# Substitutions in a minibinder against an antibiotic biosynthesis monooxygenase

Target, an antibiotic biosynthesis monooxygenase sequence from a Hydrogenedentes bacterium: MISVIAKIPLQEGKADEFTEAFKEVAKGVATEEGNFLYSLNFSKKEPDLAVIMERYQDKEALGVHSESDHYKAFGPRIKDLVAGPPEVVIMKEIIVA

Starting binder, 63 residues: GYNVTREELELLPIVYKLMPDILPPDGPVRVTFPVFDENDKLIGTRSYVFTIKELEEFLRENQ

Folding the sequences together gives this model.
Amino acid sequence: MISVIAKIPLQEGKADEFTEAFKEVAKGVATEEGNFLYSLNFSKKEPDLAVIMERYQDKEALGVHSESDHYKAFGPRIKDLVAGPPEVVIMKEIIVA
Amino acid sequence: GYNVTREELELLPIVYKLMPDILPPDGPVRVTFPVFDENDKLIGTRSYVFTIKELEEFLRENQ
């Protein structure tokens, strides 16, 4: 399996707008047979850093997600909310409890 | 140019498709990959900073 962490710096005070956009894309991601986790997270230390945690069966499943209509619709909704360069961390799952 | 591994090169087309609507074409994105030793033990990470344009050119040149 593949794990992904997407770190997206937001403009100050935009977390609620980002969350509304995320709720819509998450409905689409729930239809992806190869996705096993799609969560939005914020920490107290970094309240304007959106962290999306994701799990996919393989790189083909991640490819399907990246080409999906619901993901393509997500970008335009958040592009004006982003404050800096995102980071995408792509990992192999070694152990899952 | 960027000096990526073969595994990283196989993943970059997918990374490109994850990025296109979030960023301006000349804005940077950071991509981080795991580094494993010869025994498949995780020993660290490697990061690259791309723009959308740089990713497109890199993928075209390394098909």
């Amino acid at each position: 399996m593949i794990s992904v962490i997407a770190k997206i710096p937001l403009q100050e005070g935009k977390a609620d707008e980002f969350t509304e956009a995320f709720k819509e894309v998450a409905k689409g991601v729930a239809t992806e047979e190869g996705n096993f986790l799609y969560s939005l997270n914020f920490s107290k230390k970094e309240p304007d850093l959106a962290v999306i945690m994701e799990r996919y069966q393989d790189k083909e499943a991640l490819g399907v997600h990246s080409e999906s209509d619901h993901y393509k619709a997500f970008g335009p909704r958040i592009k004006d909310l982003v404050a800096g360069p995102p980071e995408v961390v792509i990992m192999k799952e070694i152990i899952v409890a | 140019g960027y000096n990526v591994t073969r595994e990283e090169l196989e993943l970059l087309p997918i990374v490109y498709k994850l990025m296109p609507d979030i960023l301006p074409p000349d804005g940077p994105v950071r991509v981080t990959f795991p580094v494993f030793d010869e025994n498949d033990k995780l020993i660290g990470t490697r990061s690259y900073v791309f723009t959308i344009k740089e990713l497109e050119e890199f993928l075209r040149e390394n098909q």

The site comprised a helical stretch of the target from Lys59 to Lys79, a loop bearing Pro85 and Pro86, a strand from Glu87 to Lys92, and a few neighbors, including Ile2 and Ile94. All structures and outcomes here were predicted by computer, and real binding may differ. Each variant was made from, and compared with, the best design up to that point, called the parent.

## Phenylalanine in place of Leu11, glutamine in place of Asp21

Both positions lay in the binder's first helix. The starting design could not be placed reliably on the target, so neither had defined contacts. As long as both substitutions were included, the binder was predicted to outbind the starting design, and this variant became the parent.

Phe11 settled against target Ile2, Lys59, Leu62 and Ile90, while Gln21 met target Tyr71 and Lys72. An aromatic ring plausibly suited that largely nonpolar patch, though the credit could not be divided between the substitutions.

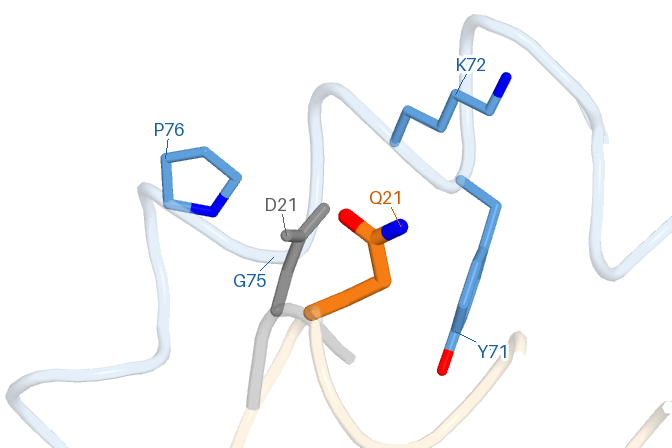
Glutamine (orange) in place of binder Asp21 (gray), with target Tyr71, Lys72, Gly75 and Pro76 in blue. The close-ups each come from a single predicted structure, whose polar contacts are dashed; the text goes by what most predictions agree on, which may be fewer bonds.

## Arginine in place of Lys17

Lys17, in the binder's helix, lay against target Glu67 and formed a salt bridge with it. With arginine there, the modelled hold on the target was essentially unchanged, and the parent stayed.

Arg17 kept the bridge and added a hydrogen bond to target Ser66, and binder Glu10 met target Lys59. Either positive side chain seemed adequate opposite the glutamate.

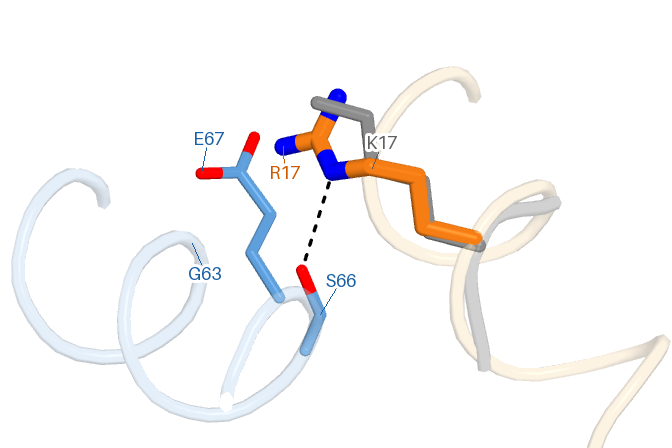
Arginine in place of binder Lys17, near target Gly63, Ser66 and Glu67.

## Phenylalanine in place of Leu18, leucine in place of Val31

The binder's helical Leu18 rested on target Ser66 and Tyr71, with a backbone hydrogen bond to the latter. Val31, in its first strand, only grazed target Val88. Phenylalanine and leucine on the binder: predicted binding down against the parent, which was retained.

The variant had no dependable placement. Either larger side chain might have crowded the interface or the binder's own core.

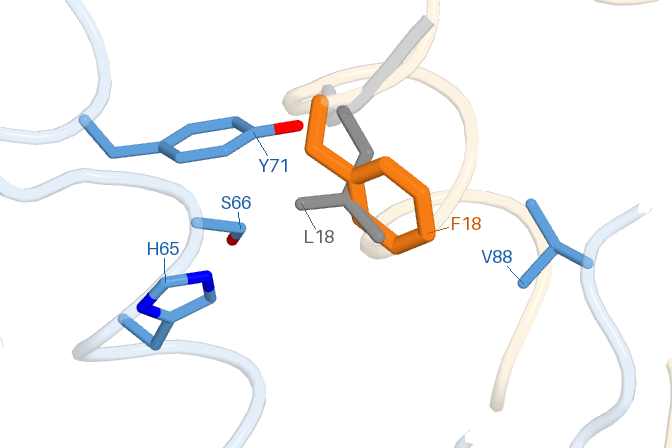
Phenylalanine in place of binder Leu18, near target His65, Ser66, Tyr71 and Val88.

## Proline in place of Lys17

Binder Lys17 still made its salt bridge to target Glu67. So, the proline variant versus the parent: the variant was expected to bind more weakly, and it was dropped.

Its position on the target became uncertain. Unlike arginine, proline removed the charge and lacked the backbone NH needed within a helix, and either loss could have mattered.

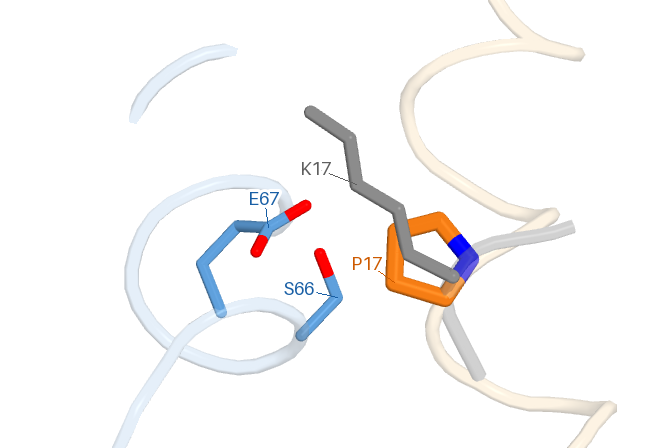
Proline in place of binder Lys17, near target Ser66 and Glu67.

## Threonine in place of Pro28

Pro28, early in the binder's strand, sat against target Pro85. In the entry for threonine, predicted binding improved greatly relative to the parent, and the substitution was carried forward.

Thr28 only brushed target Pro85 and Pro86. Binder Glu10 reached target Lys59 and binder Met19 reached target Pro86, while binder Gln21 left target Lys72. Threonine's own contacts did not explain so large a gain. Releasing proline's backbone constraint may have let the strand, and the helix with it, sit better.

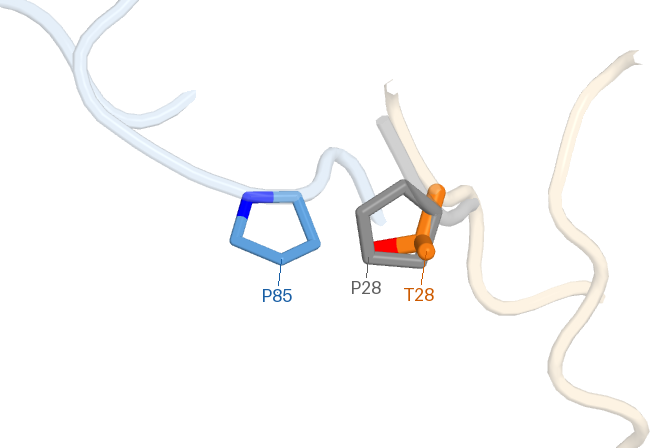
Threonine in place of binder Pro28, beside target Pro85.

## Tyrosine in place of Ile22

Ile22, at the end of the binder's helix, touched target Ile78. Tyrosine weakened the computed binding to the target and was not kept.

Tyr22 spread across target Gly75, Ile78 and Lys79, so the wider contact did not account for the decline. A compact aliphatic side chain may have fitted there better than a long ring with a polar tip.

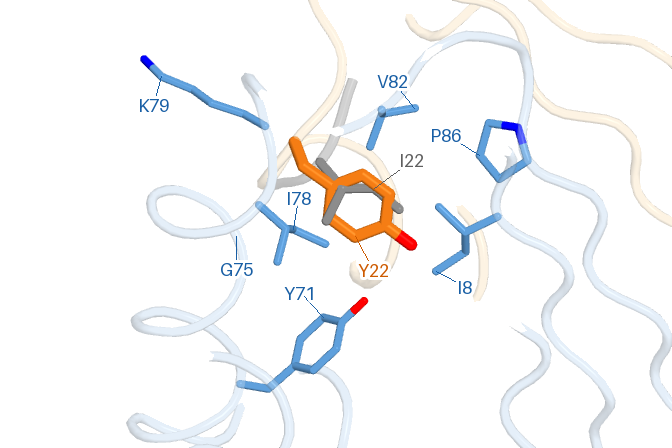
Tyrosine in place of binder Ile22, with target residues including Gly75, Ile78 and Lys79.

## Leucine in place of Phe11, isoleucine in place of Thr32

Binder Phe11 covered target Ile2, Lys59, Leu62 and Ile90. Binder Thr32 paired its backbone with target Val88 and Ile90, touched Val89 and hydrogen-bonded to Glu87. With both substitutions included, the binder was predicted to underperform the parent, which remained.

Leu11 reached only target Ile90. Ile32 preserved the strand pairing but traded the hydrogen bond for packing on target Glu87. New contacts elsewhere, including a salt bridge from binder Arg30 to that glutamate, did not compensate. Losing the ring was a plausible cause, though it was not isolated.

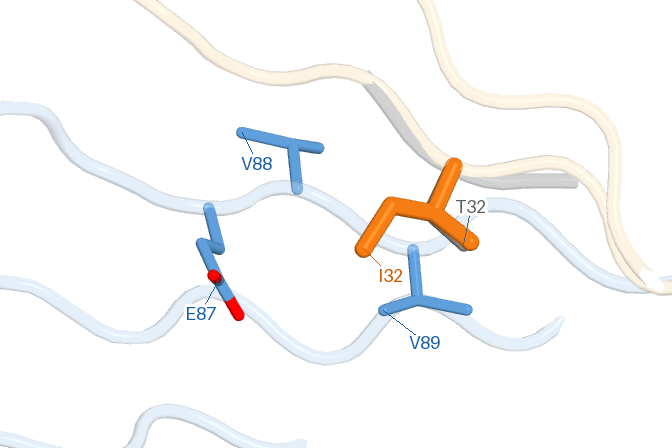
Isoleucine in place of binder Thr32, along target Glu87, Val88 and Val89.

## Leucine in place of Gln21, valine in place of Thr32

Binder Gln21 leaned on target Tyr71, and binder Thr32 lay paired with the target strand, hydrogen-bonded to Glu87. With leucine and valine, the modelled hold was about the same, and neither was adopted.

Leu21 touched target Tyr71 and Lys72. Val32, close to threonine in shape, kept the backbone pairing without the bond to target Glu87. That bond therefore looked dispensable, unless the leucine or new contacts by binder Ile22 and Val29 masked its loss.

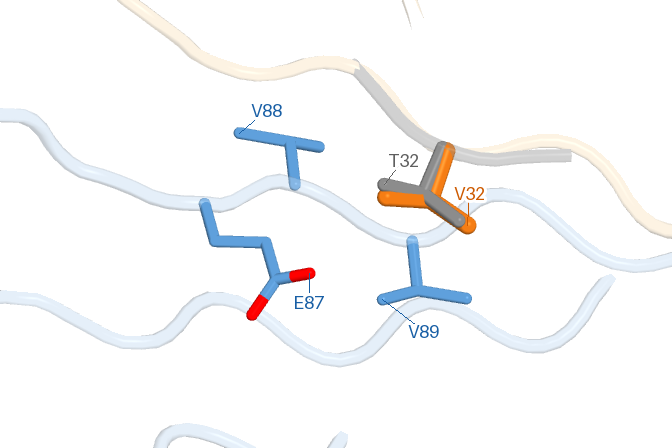
Valine in place of binder Thr32, along target Glu87, Val88 and Val89.

## Alanine in place of Pro13

Pro13 sat within the binder's helix and made no lasting contact with the target. Alanine on the binder: predicted binding up, giving a new parent.

Ala13 also stayed clear of the target, but binder Ile22 gained target Gly75 and binder Thr28 settled onto target Pro85. The benefit was probably indirect, with alanine steadying a helix that carried several interface residues.

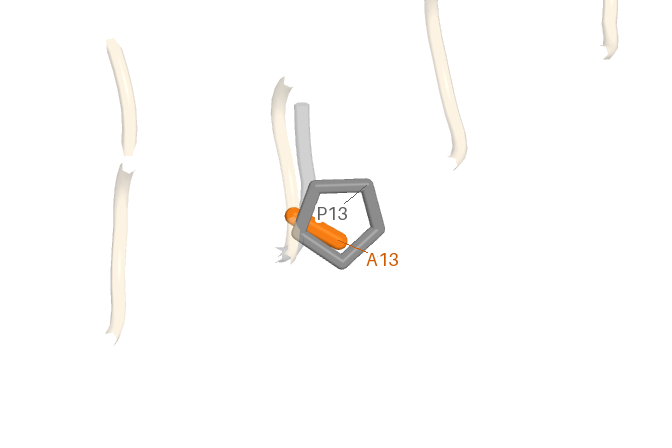
Alanine in place of binder Pro13, with no target residue near enough to be drawn.

## Tyrosine in place of Ile14, valine in place of Thr28

The binder's helical Ile14 nestled against target Lys59, Leu62 and Gly63, and its Thr28 touched target Pro85. Set against the parent, this variant was expected to bind far more weakly, and it was discarded.

Tyr14 retained only target Leu62, Val28 still met target Pro85, and binder Tyr-free strand position Phe36 lost target Ile94. The ring may have been too bulky to lie close to the target helix, although a cost from valine could not be excluded.

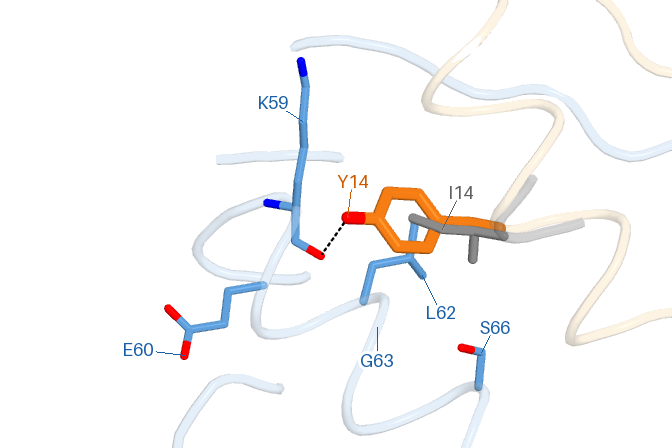
Tyrosine in place of binder Ile14, with target residues including Lys59, Leu62 and Gly63.

## Alanine in place of Phe11, leucine in place of Gln21

Binder Phe11 occupied the patch around target Leu62 and Ile90, and binder Gln21 touched target Tyr71. For alanine with leucine, computed binding deteriorated relative to the parent, which was kept.

Ala11 touched only target Ile90, and binder Ile14 slipped off target Lys59 and Gly63. Leu21 again met target Tyr71 and Lys72. Since that leucine had appeared in a neutral variant, the missing ring was the likelier cause.

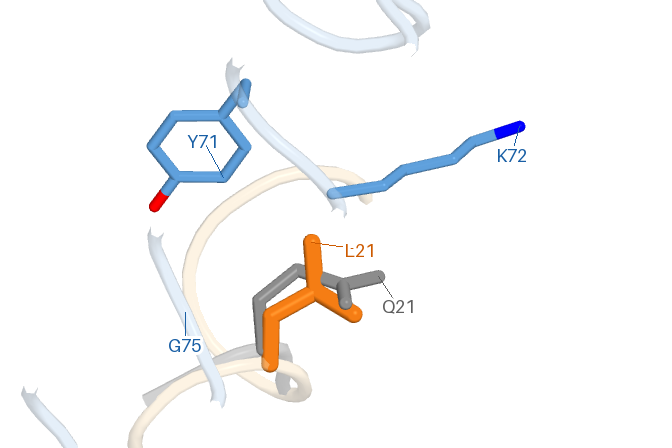
Leucine in place of binder Gln21, near target Tyr71, Lys72 and Gly75.

## Asparagine in place of Leu23, tyrosine in place of Thr32

Leu23, in the loop after the binder's helix, rested on target Pro86. Binder Thr32 bonded to target Glu87, Val88 and Ile90. Together, these substitutions sharply weakened predicted binding and were rejected.

Asn23 still touched target Pro86, but Tyr32 lost the bonds to target Glu87 and Val88. Binder Met19, Thr28 and Arg30 also lost packing along target Pro85 to Glu87. Tyrosine may have pried the strands apart, and polar asparagine may have been a poor partner for proline.

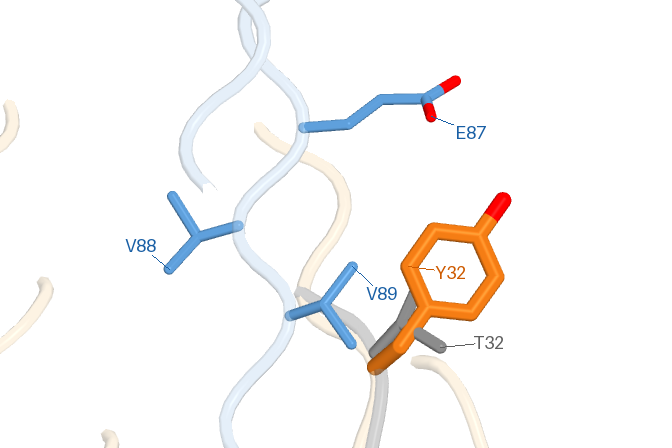
Tyrosine in place of binder Thr32, along target Glu87, Val88 and Val89.

## Histidine in place of Leu18, tyrosine in place of Arg30

Binder Leu18 lay on target Ser66 and Tyr71. Binder Arg30 paired its backbone with target Pro86 and Val88 and rested on Glu87. Carrying both substitutions, the binder was predicted to fall far short of the parent, which stood.

Tyr30 kept the pairing and added target Pro85. His18 touched target His65, Ser66 and Tyr71 but lost the backbone hydrogen bond, while binder Ile14 left target Gly63 and binder Phe36 left target Ile94. A polar ring at position 18 may have displaced the helix, though tyrosine's share was unknown.

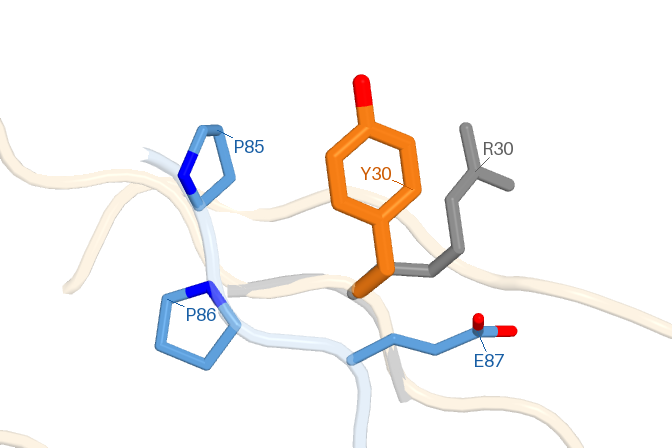
Tyrosine in place of binder Arg30, near target Pro85, Pro86 and Glu87.

## Proline in place of Val4, tyrosine in place of Phe36

Val4, in the binder's opening loop, had no persistent target contact, while Phe36, in its strand, lay on target Ile94. With proline and tyrosine, the modelled hold tightened, and both passed into the parent.

Pro4 remained away from the target, and Tyr36 kept the contact with Ile94. Binder Asp40 joined it there, while binder Ile22 left target Gly75. These small shifts did not clearly explain the gain. A stiffer loop or a more polar ring at the interface edge might have helped.

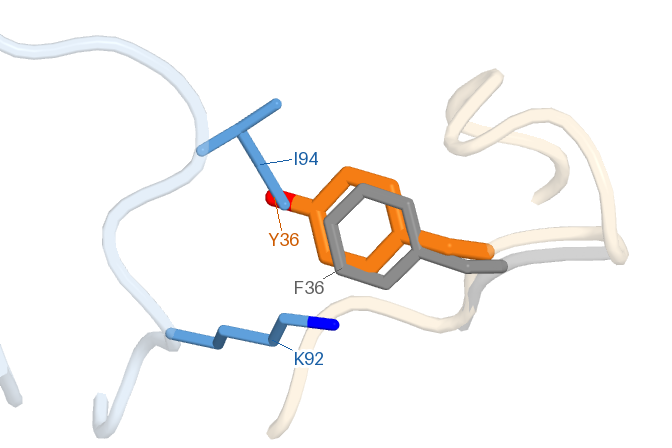
Tyrosine in place of binder Phe36, near target Lys92 and Ile94.

## Tryptophan in place of Leu18, glutamine in place of Pro24

Binder Leu18 contacted target Ser66 and Tyr71, and Pro24, in a binder loop, scarcely reached target Lys79. Tryptophan and glutamine on the binder: predicted binding steeply down, with the parent retained.

Gln24 lay against target Lys79 and hydrogen-bonded to Asp80. Trp18 touched target Tyr71 and Val88 but lost Ser66 and the backbone bond, and binder Met19 lost target Pro86 and Val88. The bulky ring probably displaced its neighbor. Every ring tried at position 18 had accompanied a decline, though always alongside a second substitution.

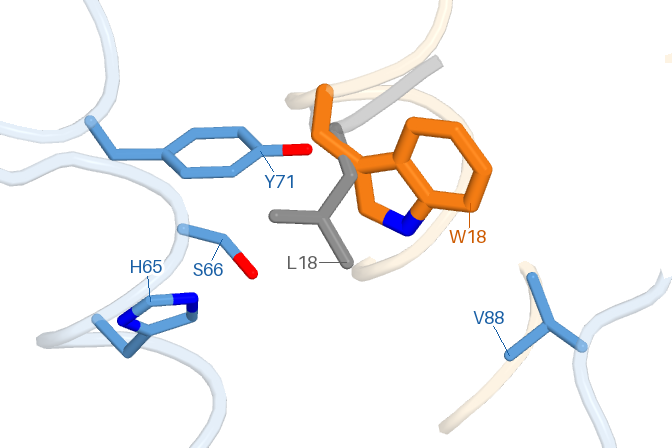
Tryptophan in place of binder Leu18, near target His65, Ser66, Tyr71 and Val88.

## Tyrosine in place of Phe11, lysine in place of Arg30

Binder Phe11 touched target Ile2, Lys59, Leu62 and Ile90, while binder Arg30 paired with target Pro86 and Val88 and lay on Glu87. So, this variant versus the parent: they were expected to bind about equally, and the parent stayed.

Both new residues reproduced the old contacts. The patch apparently accepted either ring, and lysine preserved a long, positive side chain beside the glutamate.

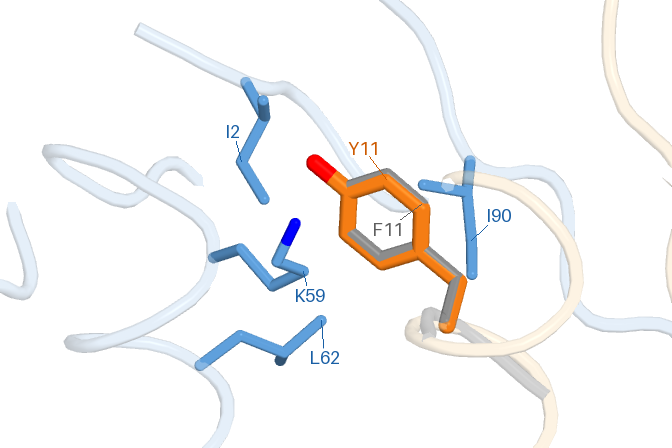
Tyrosine in place of binder Phe11, against target Ile2, Lys59, Leu62 and Ile90.

## The best design and what the predictions favored

The best design carried Pro4, Phe11, Ala13, Gln21, Thr28 and Tyr36. It had a confidently modelled interface and was predicted to bind far better than the starting binder.

Final sequence: GYNPTREELEFLAIVYKLMPQILPPDGTVRVTFPVYDENDKLIGTRSYVFTIKELEEFLRENQ

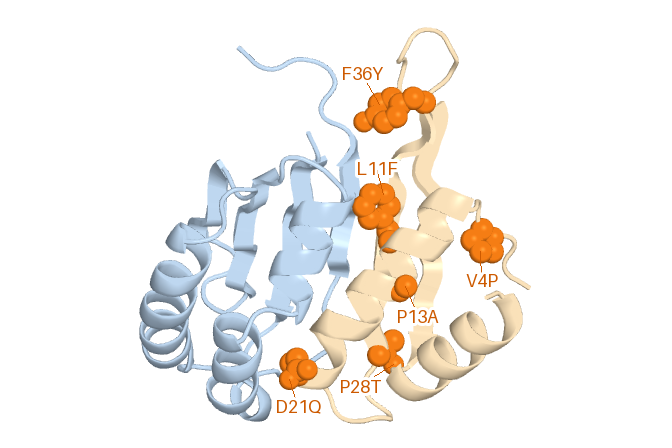
The final complex, with the target pale blue, the binder pale orange and the side chains that differ from the start as orange spheres.

The predictions favored a helix and a strand working together. On the binder's helix, they favored phenylalanine or tyrosine at 11, over target Ile2, Lys59, Leu62 and Ile90, and aliphatic residues at 14, 18 and 22, facing target Leu62, Tyr71 and Ile78 respectively. Lysine or arginine at 17 suited target Glu67. Binder Met19 and Leu23 covered target Pro86, and binder Glu10 and Asp40 formed salt bridges with target Lys59 and Lys92, though these were not tested individually.

On the binder's strand, the predictions favored intact backbone pairing from positions 30 and 32 to target Pro86, Val88 and Ile90, with arginine or lysine at 30 and a small branched residue, threonine or valine, at 32. Binder Phe33, Pro34 and Tyr36 extended the contact over target Ile90, Met91 and Ile94.

They disfavored proline at binder positions 13, 17 and 28, and tyrosine at 22. On the less certain evidence of paired substitutions, they also disfavored shrinking position 11 or placing rings at 14, 18 or 32.